# Substitutions in a minibinder against a STAS domain protein

Our target is a STAS domain-containing protein from Mycobacteriaceae.

Target sequence: MSQNRPDEGDGDDVETSDPPEGWYVEHYSVGHLVVVAVNGEVDALTAPRLTTAIREARAAAPEAGLIVDLPRVEFLASAGVTALLATRNQVPPSTPFGVVAGGSARRSMSVLGLDSVIALYRTVDEALTDTADG

Starting binder sequence: PSIEEVRSLLEEAIERAERSGSFDIEEARRIIEAARRVNSSPALRRILRAVRRRDPDDITPEDYLLLLQIIYRFLSQ

Here is the predicted structure of the unmutated complex.
Amino acid sequence: MSQNRPDEGDGDDVETSDPPEGWYVEHYSVGHLVVVAVNGEVDALTAPRLTTAIREARAAAPEAGLIVDLPRVEFLASAGVTALLATRNQVPPSTPFGVVAGGSARRSMSVLGLDSVIALYRTVDEALTDTADG
Amino acid sequence: PSIEEVRSLLEEAIERAERSGSFDIEEARRIIEAARRVNSSPALRRILRAVRRRDPDDITPEDYLLLLQIIYRFLSQ
Repeated sequence: MSQNRPDEGDGDDVETSDPPEGWYVEHYSVGHLVVVAVNGEVDALTAPRLTTAIREARAAAPEAGLIVDLPRVEFLASAGVTALLATRNQVPPSTPFGVVAGGSARRSMSVLGLDSVIALYRTVDEALTDTADG
Repeated sequence: PSIEEVRSLLEEAIERAERSGSFDIEEARRIIEAARRVNSSPALRRILRAVRRRDPDDITPEDYLLLLQIIYRFLSQ
């Protein structure tokens, strides 16, 4: 039996208050990493929720390396890039931190040299292998 | 130039690109160099250095616009 919740967010017309339908972020542990996985784009509307999820994931696994998994991001907007860079600034240099992305988003990050401050991977398995040598 | 002047240049260039659909790469490069001089963020400094070392033929106008937007966010904090 499915339920609709009609009483949420009524009268909320601000474009930045609700994420797109179907958008979500979650986190889970994989070995020595905590993975924050986003289903959907990361832009000015959704980047704050990504930042919150990263904070929650790190609090839940303070000694784990951090992976942000962006499997459905085709174009990483500047809000997303700056959220990831702010995260880089908050994560100690000794703690692994990387991003899983493909397609155009990964290309843009690579062209902009983001791999000089944040490790870029094509898959979570790649990140696991790369960070396991520590 | 001051941080305020660089922010104004960034805002004007970004707005112009969005409004006209055309992009002036030489203007973008000048703004990026000015931003480099006023920037205090180590993370942004590394990105600007990495971009400067990149083959210019691999950098599209869309990449430059994204970079200007990133810089604007850093300098507006």

Every structure here is computed, and every binding outcome is inferred from those structures rather than measured.

## Trial 1: p.Ala50Asn + p.Arg54Val

We begin with the starting binder as the parent, our best design so far. Its Ala50, in helix 3, grazes target Gly113, while its loop residue Arg54 hydrogen-bonds to the backbone of target Ser110 and leans on Val111.

The binder with these substitutions is a weaker predicted hit than the parent. Asn50 meets target Gly113 and hydrogen-bonds to Ser116, but Val54 keeps only Val111. Losing arginine's backbone bond may outweigh the gain.

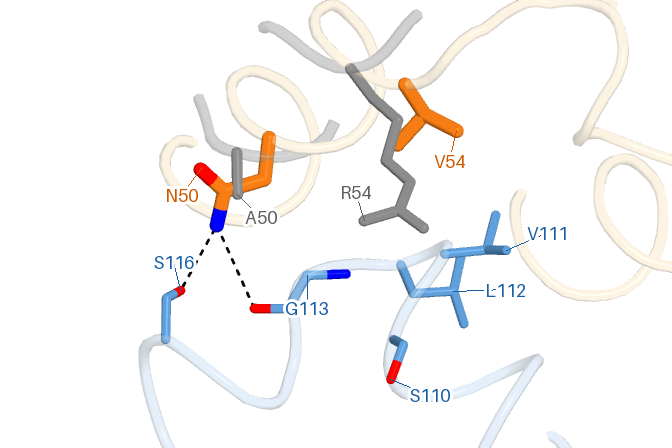
Here is p.Ala50Asn + p.Arg54Val, with old side chains gray, new ones orange, and target residues, including Ser110, Val111, Gly113 and Ser116, blue. Here and below, any dashes link polar atoms that lie close in one sampled model; only those that persist from model to model count as bonds in the text.

## Trial 2: p.Arg54Asp + p.Ile59Ser + p.Leu66Ile

Binder Arg54 changes again, along with loop residue Ile59, which brushes target Val111, and helix 4's Leu66, which nestles against target Ala77, Ser78 and Leu112.

Carrying these substitutions, the binder is severely impaired in predicted binding relative to the parent. No reliable docking emerges. Charge reversal or disturbed hydrophobic packing could be responsible.

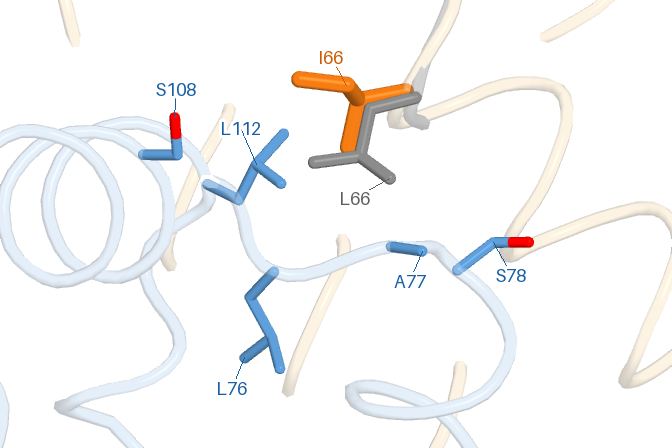
Overlaid on the parent's pose, p.Leu66Ile appears beside target Ala77, Ser78 and Leu112.

## Trial 3: p.Arg54Glu + p.Asp63Leu + p.Arg73Lys

Two helix 4 residues now join binder Arg54. Asp63 forms a salt bridge with target Arg107 and touches Val111, while Arg73 hydrogen-bonds to target Ser78 and touches Ala79.

Against the target, this form is predicted to perform far worse than the parent. Its placement is uncertain, but leucine cannot form a salt bridge, and glutamate cannot replace arginine as a hydrogen-bond donor. Either loss might matter.

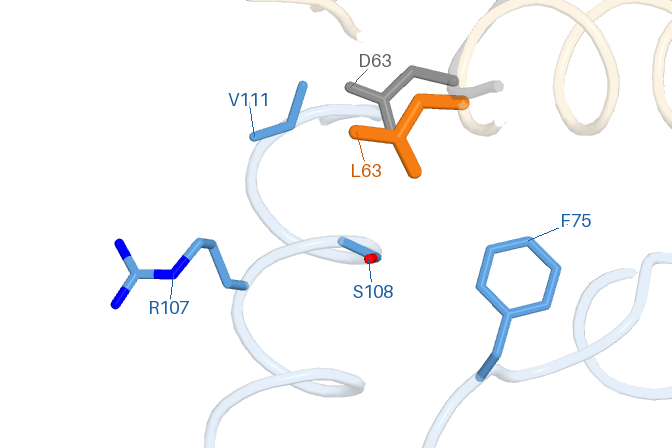
We see p.Asp63Leu with target Phe75, Arg107, Ser108 and Val111.

## Trial 4: p.Leu66Tyr + p.Ile70Val + p.Arg73Ile

These positions line one face of binder helix 4. Between Leu66 and Arg73, Ile70 rests against target Ser78 and Val81.

This variant is predicted to show much weaker binding than the parent. We get no dependable complex to inspect. Tyrosine may be too bulky for leucine's place, though the other substitutions could contribute.

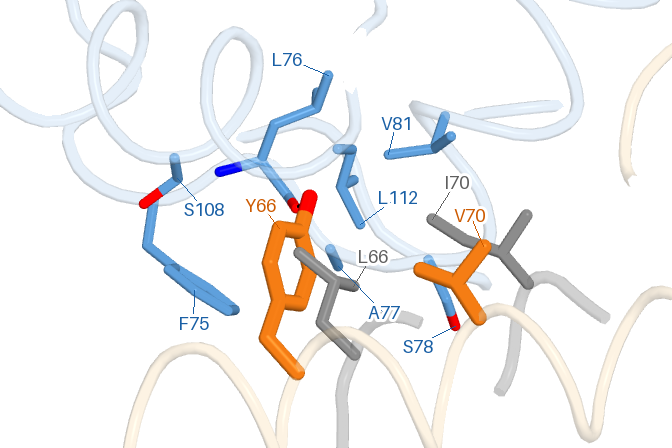
This view shows p.Leu66Tyr + p.Ile70Val near target Ala77, Ser78, Val81 and Leu112.

## Trial 5: p.Leu66Pro

Now binder Leu66, the contact for target Ala77, Ser78 and Leu112, changes alone.

The consequence of p.Leu66Pro is that predicted binding worsens sharply. The binder finds no convincing position. Proline lacks both leucine's reach and a backbone amide hydrogen, so it probably harms the packing and the helix together.

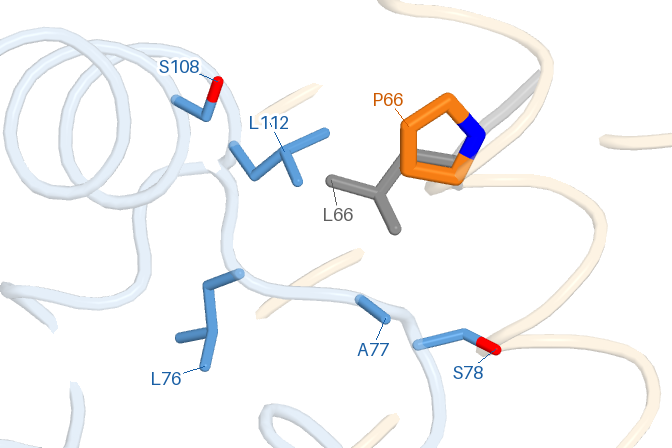
Laid onto the parent's pose, p.Leu66Pro is shown with target Ala77, Ser78 and Leu112.

## Trial 6: p.Arg46Met + p.Ile59Ser + p.Leu66Ile

Binder Arg46, in helix 3, lies against target Val117. The other two substitutions repeat those of trial 2, this time leaving Arg54 intact.

With this combination, affinity is expected to fall far below the parent's. Again, the docking is unresolved. Suspicion falls on the shared pair: serine removes a hydrophobic side chain, and beta-branched isoleucine may fit poorly in leucine's place.

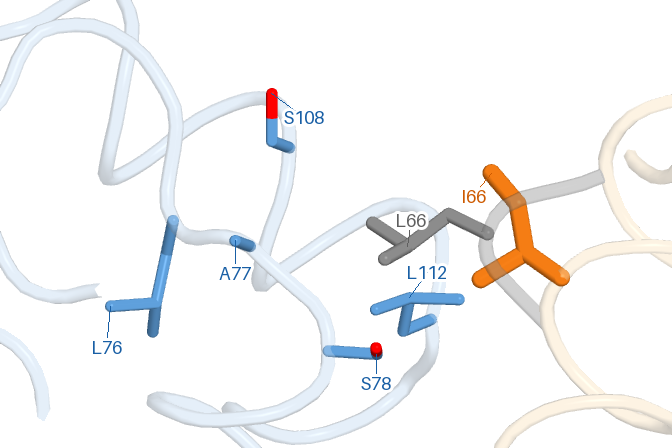
Here p.Leu66Ile appears with target Leu76, Ala77, Ser78, Ser108 and Leu112.

## Trial 7: p.Asp58Glu

Binder Asp58 sits in a loop and hydrogen-bonds through its backbone to target Arg107.

The binder with p.Asp58Glu is a comparable predicted hit to the parent, which we keep. Glu58 only skims target Arg107 and Val111, while binder Arg54 gains a hydrogen bond to target Ser110. These shifts may offset each other.

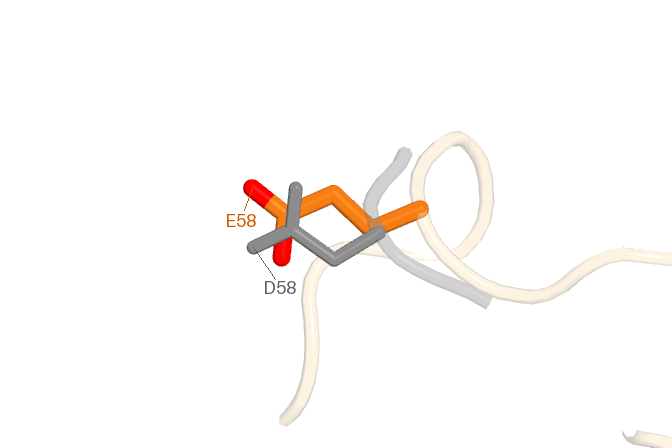
We see p.Asp58Glu, with no target residue near enough to draw.

## Trial 8: p.Arg73Gly

Glycine removes the whole side chain of binder Arg73, which contacts target Ser78 and Ala79.

Carrying p.Arg73Gly, the binder is essentially unchanged in predicted binding, so the parent stays. Gly73 makes no lasting contact, and binder Asp63, Leu67 and Ile70 lose some packing. However, binder Ile47 reaches target Val117, and binder Gln69 reaches target Ser78. Arginine's hydrogen bond therefore seems dispensable.

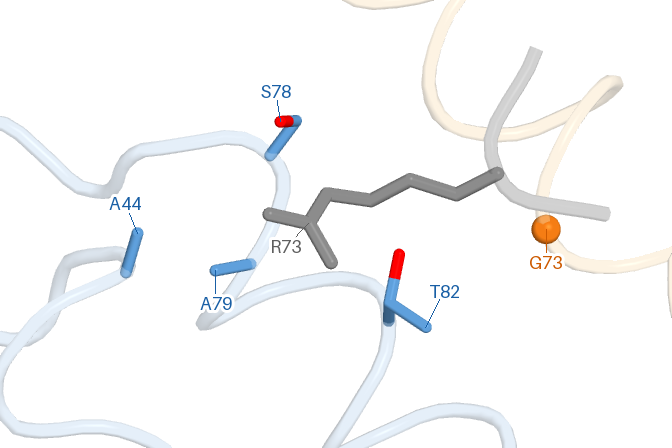
This is p.Arg73Gly beside target Ala44, Ser78, Ala79 and Thr82.

## Trial 9: p.Glu15Asp + p.Asp63Glu

Binder Glu15, in helix 1, has no regular target partner, whereas Asp63 pairs with target Arg107 and touches Val111.

Against the target, this form is predicted to perform on a par with the parent, and is not carried forward. Asp15 remains unengaged. Glu63 loses Val111 but keeps the salt bridge, while binder Arg54 comes close to the like charge of target Arg107. Apparently either acid can serve.

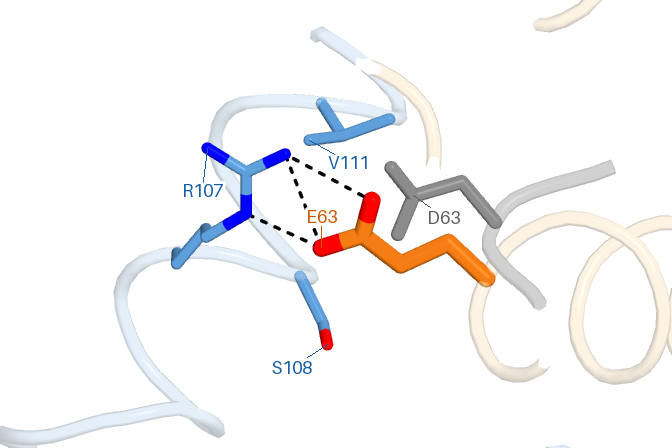
Here is p.Asp63Glu with target Arg107, Ser108 and Val111.

## Trial 10: p.Phe74Met

Near the end of helix 4, binder Phe74 presses against target Leu85.

The p.Phe74Met variant is predicted to show much stronger binding than the parent, and it becomes our new parent. Met74 still touches Leu85. Binder Ile47 gains target Val117, and binder Asp63 loses target Val111. Flexible methionine may fit this hydrophobic surface better than a rigid ring, although the contacts hardly explain so large a gain.

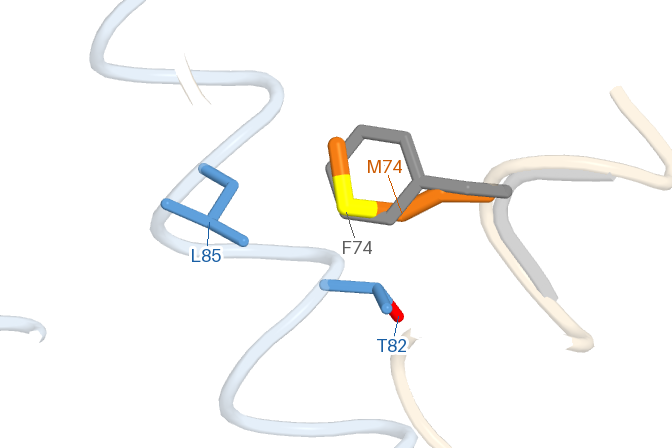
This view shows p.Phe74Met with target Thr82 and Leu85.

## Trial 11: p.Arg46Ser + p.Gln69Thr + p.Ile70Gln

In this parent, Arg46 hydrogen-bonds to the backbone of target Ser116 and touches Val117. On helix 4, Gln69 grazes target Ser78, while Ile70 contacts Ser78 and Val81.

With these substitutions, affinity is expected to decrease steeply from the parent's. No trustworthy arrangement is found. Glutamine's long polar side chain may suit target Val81 poorly, but we cannot separate the three effects.

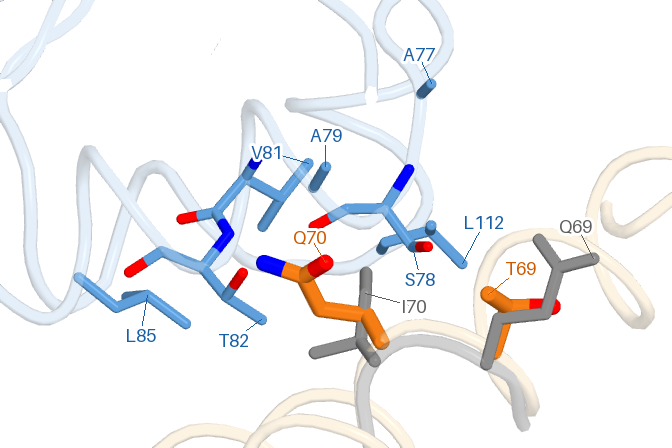
Overlaid on the parent's pose, p.Gln69Thr + p.Ile70Gln appears near target Ser78, Val81 and Thr82.

## Trial 12: p.Asp63Gln + p.Arg73Phe

Binder Asp63 holds its salt bridge to target Arg107. Binder Arg73 hydrogen-bonds to target Ser78 and lies along Ala79 and Thr82.

The binder with this pair is a far weaker predicted hit than the parent. Gln63 merely touches target Val111, Phe73 keeps only Thr82, and binder Asp58 loses its backbone bond to Arg107. Since glycine is tolerated at position 73 in trial 8, releasing Arg107 is the likelier cause, though phenylalanine's bulk could contribute.

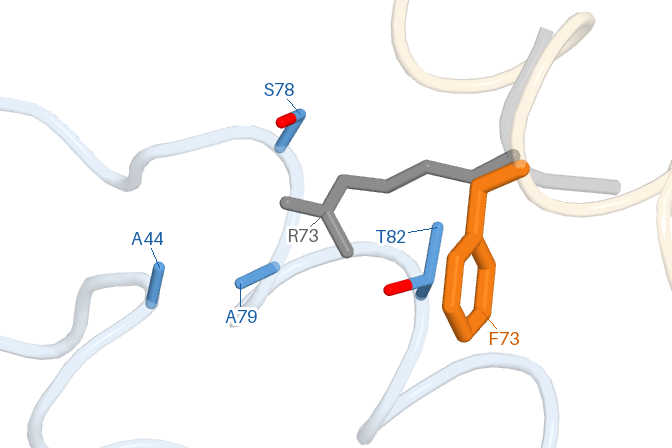
We see p.Arg73Phe with target Ala44, Ser78, Ala79 and Thr82.

## Trial 13: p.Ser22Glu

Binder Ser22 is a loop residue with no persistent target contact.

Carrying p.Ser22Glu, the binder is about unchanged in predicted binding, and we keep the parent. Glu22 also stays unengaged, which probably explains the result, although binder Asp63 regains target Val111.

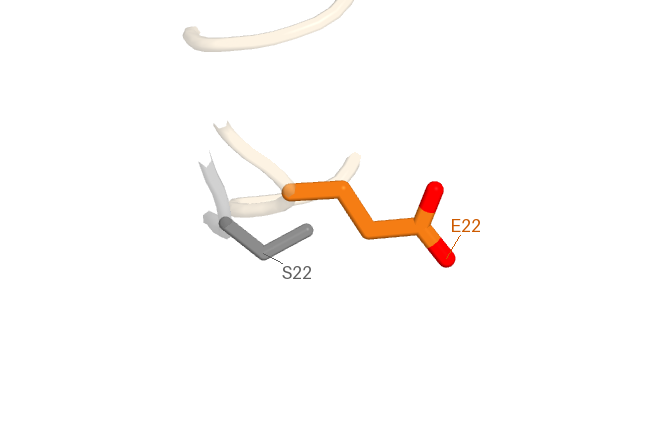
Here is p.Ser22Glu, with no target residue close enough to show.

## Trial 14: p.Ile47Val + p.Ala50Val + p.Ile70Thr

On binder helix 3, Ile47 contacts target Leu85, Leu114 and Val117, while Ala50 brushes Gly113 and Ser116. Binder Ile70 sits against target Ser78 and Val81.

Against the target, this form is predicted to perform better than the parent, and all three substitutions go forward. Val47 keeps target Leu114, Val50 settles against Gly113, and Thr70 keeps Val81, perhaps through its methyl group.

Elsewhere, binder Ser41 and the Ala43 backbone gain hydrogen bonds to target Asn89, and Ala43 meets target Arg88. Binder Asp58 loses its bond to target Arg107. Redistributing bulk may seat the start of helix 3 more closely, but no single substitution can take the credit.

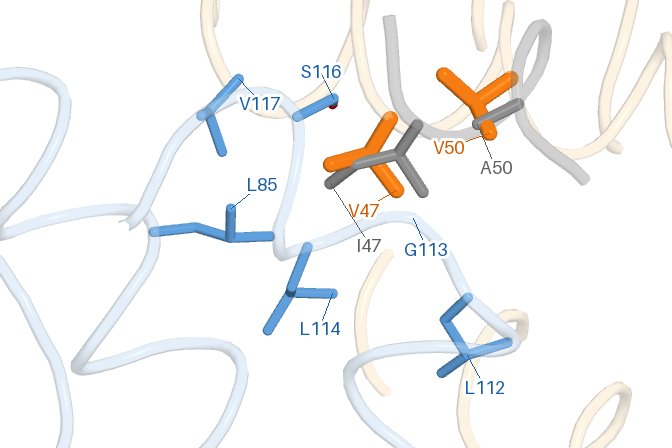
This view shows p.Ile47Val + p.Ala50Val near target Leu85, Gly113, Leu114 and Val117.

## Trial 15: p.Leu67Phe + p.Gln69Arg

Back on binder helix 4, Leu67 leans on target Leu112, and Gln69 just reaches target Ser78.

This variant is predicted to show much weaker binding than the parent. Its position on the target is unclear. Phenylalanine might crowd Leu112, though the added positive charge could also be at fault.

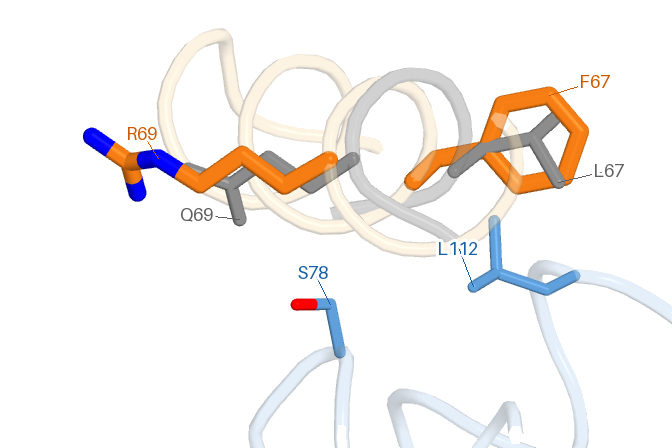
Laid onto the parent's pose, p.Leu67Phe + p.Gln69Arg appears with target Ser78 and Leu112.

## Trial 16: p.Arg46Glu

Here we reverse the charge of binder Arg46, which lies against target Ser116 and Val117.

The consequence of p.Arg46Glu is that predicted binding holds, and the parent stays. Glu46 keeps Val117, binder Val47 replaces Val50 against target Gly113, and binder Leu66 gains target Phe75. Position 46 may contribute more through its carbon chain than its charge.

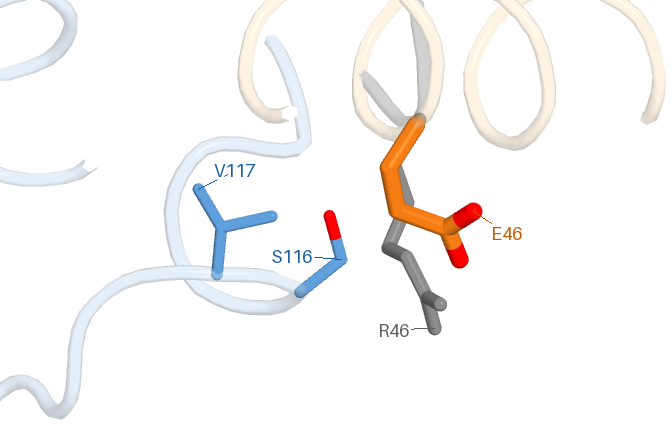
We see p.Arg46Glu beside target Ser116 and Val117.

## Trial 17: p.Ser41Asp + p.Asp58Glu

Both positions lie in binder loops. Ser41 hydrogen-bonds to target Asn89, and Asp58 now only skims target Val111.

The consequence of this pair is that predicted binding improves over the parent, so we keep both. Asp41 retains the Asn89 bond, Glu58 still skims Val111, and binder Ala43 gains target Leu85. Aspartate may accept the hydrogen bond better or stabilize the start of helix 3. The neutral result for p.Asp58Glu in trial 7 points toward Asp41, but it comes from a different parent.

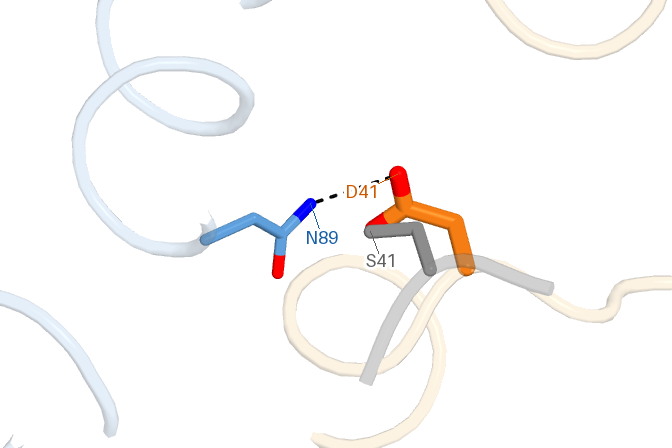
Here is p.Ser41Asp with target Asn89.

## p.Ser41Asp + p.Ile47Val + p.Ala50Val + p.Asp58Glu + p.Ile70Thr + p.Phe74Met

Our best design combines the substitutions of trials 10, 14 and 17. It is predicted to bind far better than the starting binder, with a confidently modelled interface.

Final binder sequence: PSIEEVRSLLEEAIERAERSGSFDIEEARRIIEAARRVNSDPALRRVLRVVRRRDPDEITPEDYLLLLQTIYRMLSQ

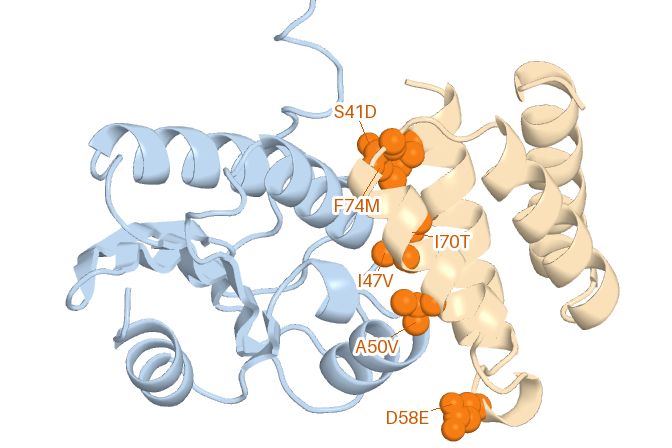
The whole complex shows the target in pale blue and the binder in pale orange, with side chains that differ from the start as orange spheres.

So what does this target want? The predictions favor a hydrophobic face of moderately sized side chains. On binder helix 4, that means leucines at 66 and 67 against target Leu112, compact Thr70 against target Val81, and, most clearly, methionine over phenylalanine at 74 against target Leu85. On helix 3, binder Val47, Val50 and Val51 cover target Leu114, Gly113 and Leu112. Remember that Val47, Val50 and Thr70 are supported only as a set, and Val51 is untested.

Around that face, the predictions favor an acid at binder position 63 for target Arg107, arginine at 54 for the backbone of target Ser110 and Val111, and a hydrogen-bonding residue such as aspartate at 41 for target Asn89. Binder positions 46 and 73 look more forgiving, accepting glutamate and glycine respectively.

Finally, the predictions argue against proline at binder position 66. Less certainly, because these substitutions come in combinations, they also discourage reshaping Leu66 or Leu67, neutralizing Asp63, replacing Arg54, or putting glutamine at 70.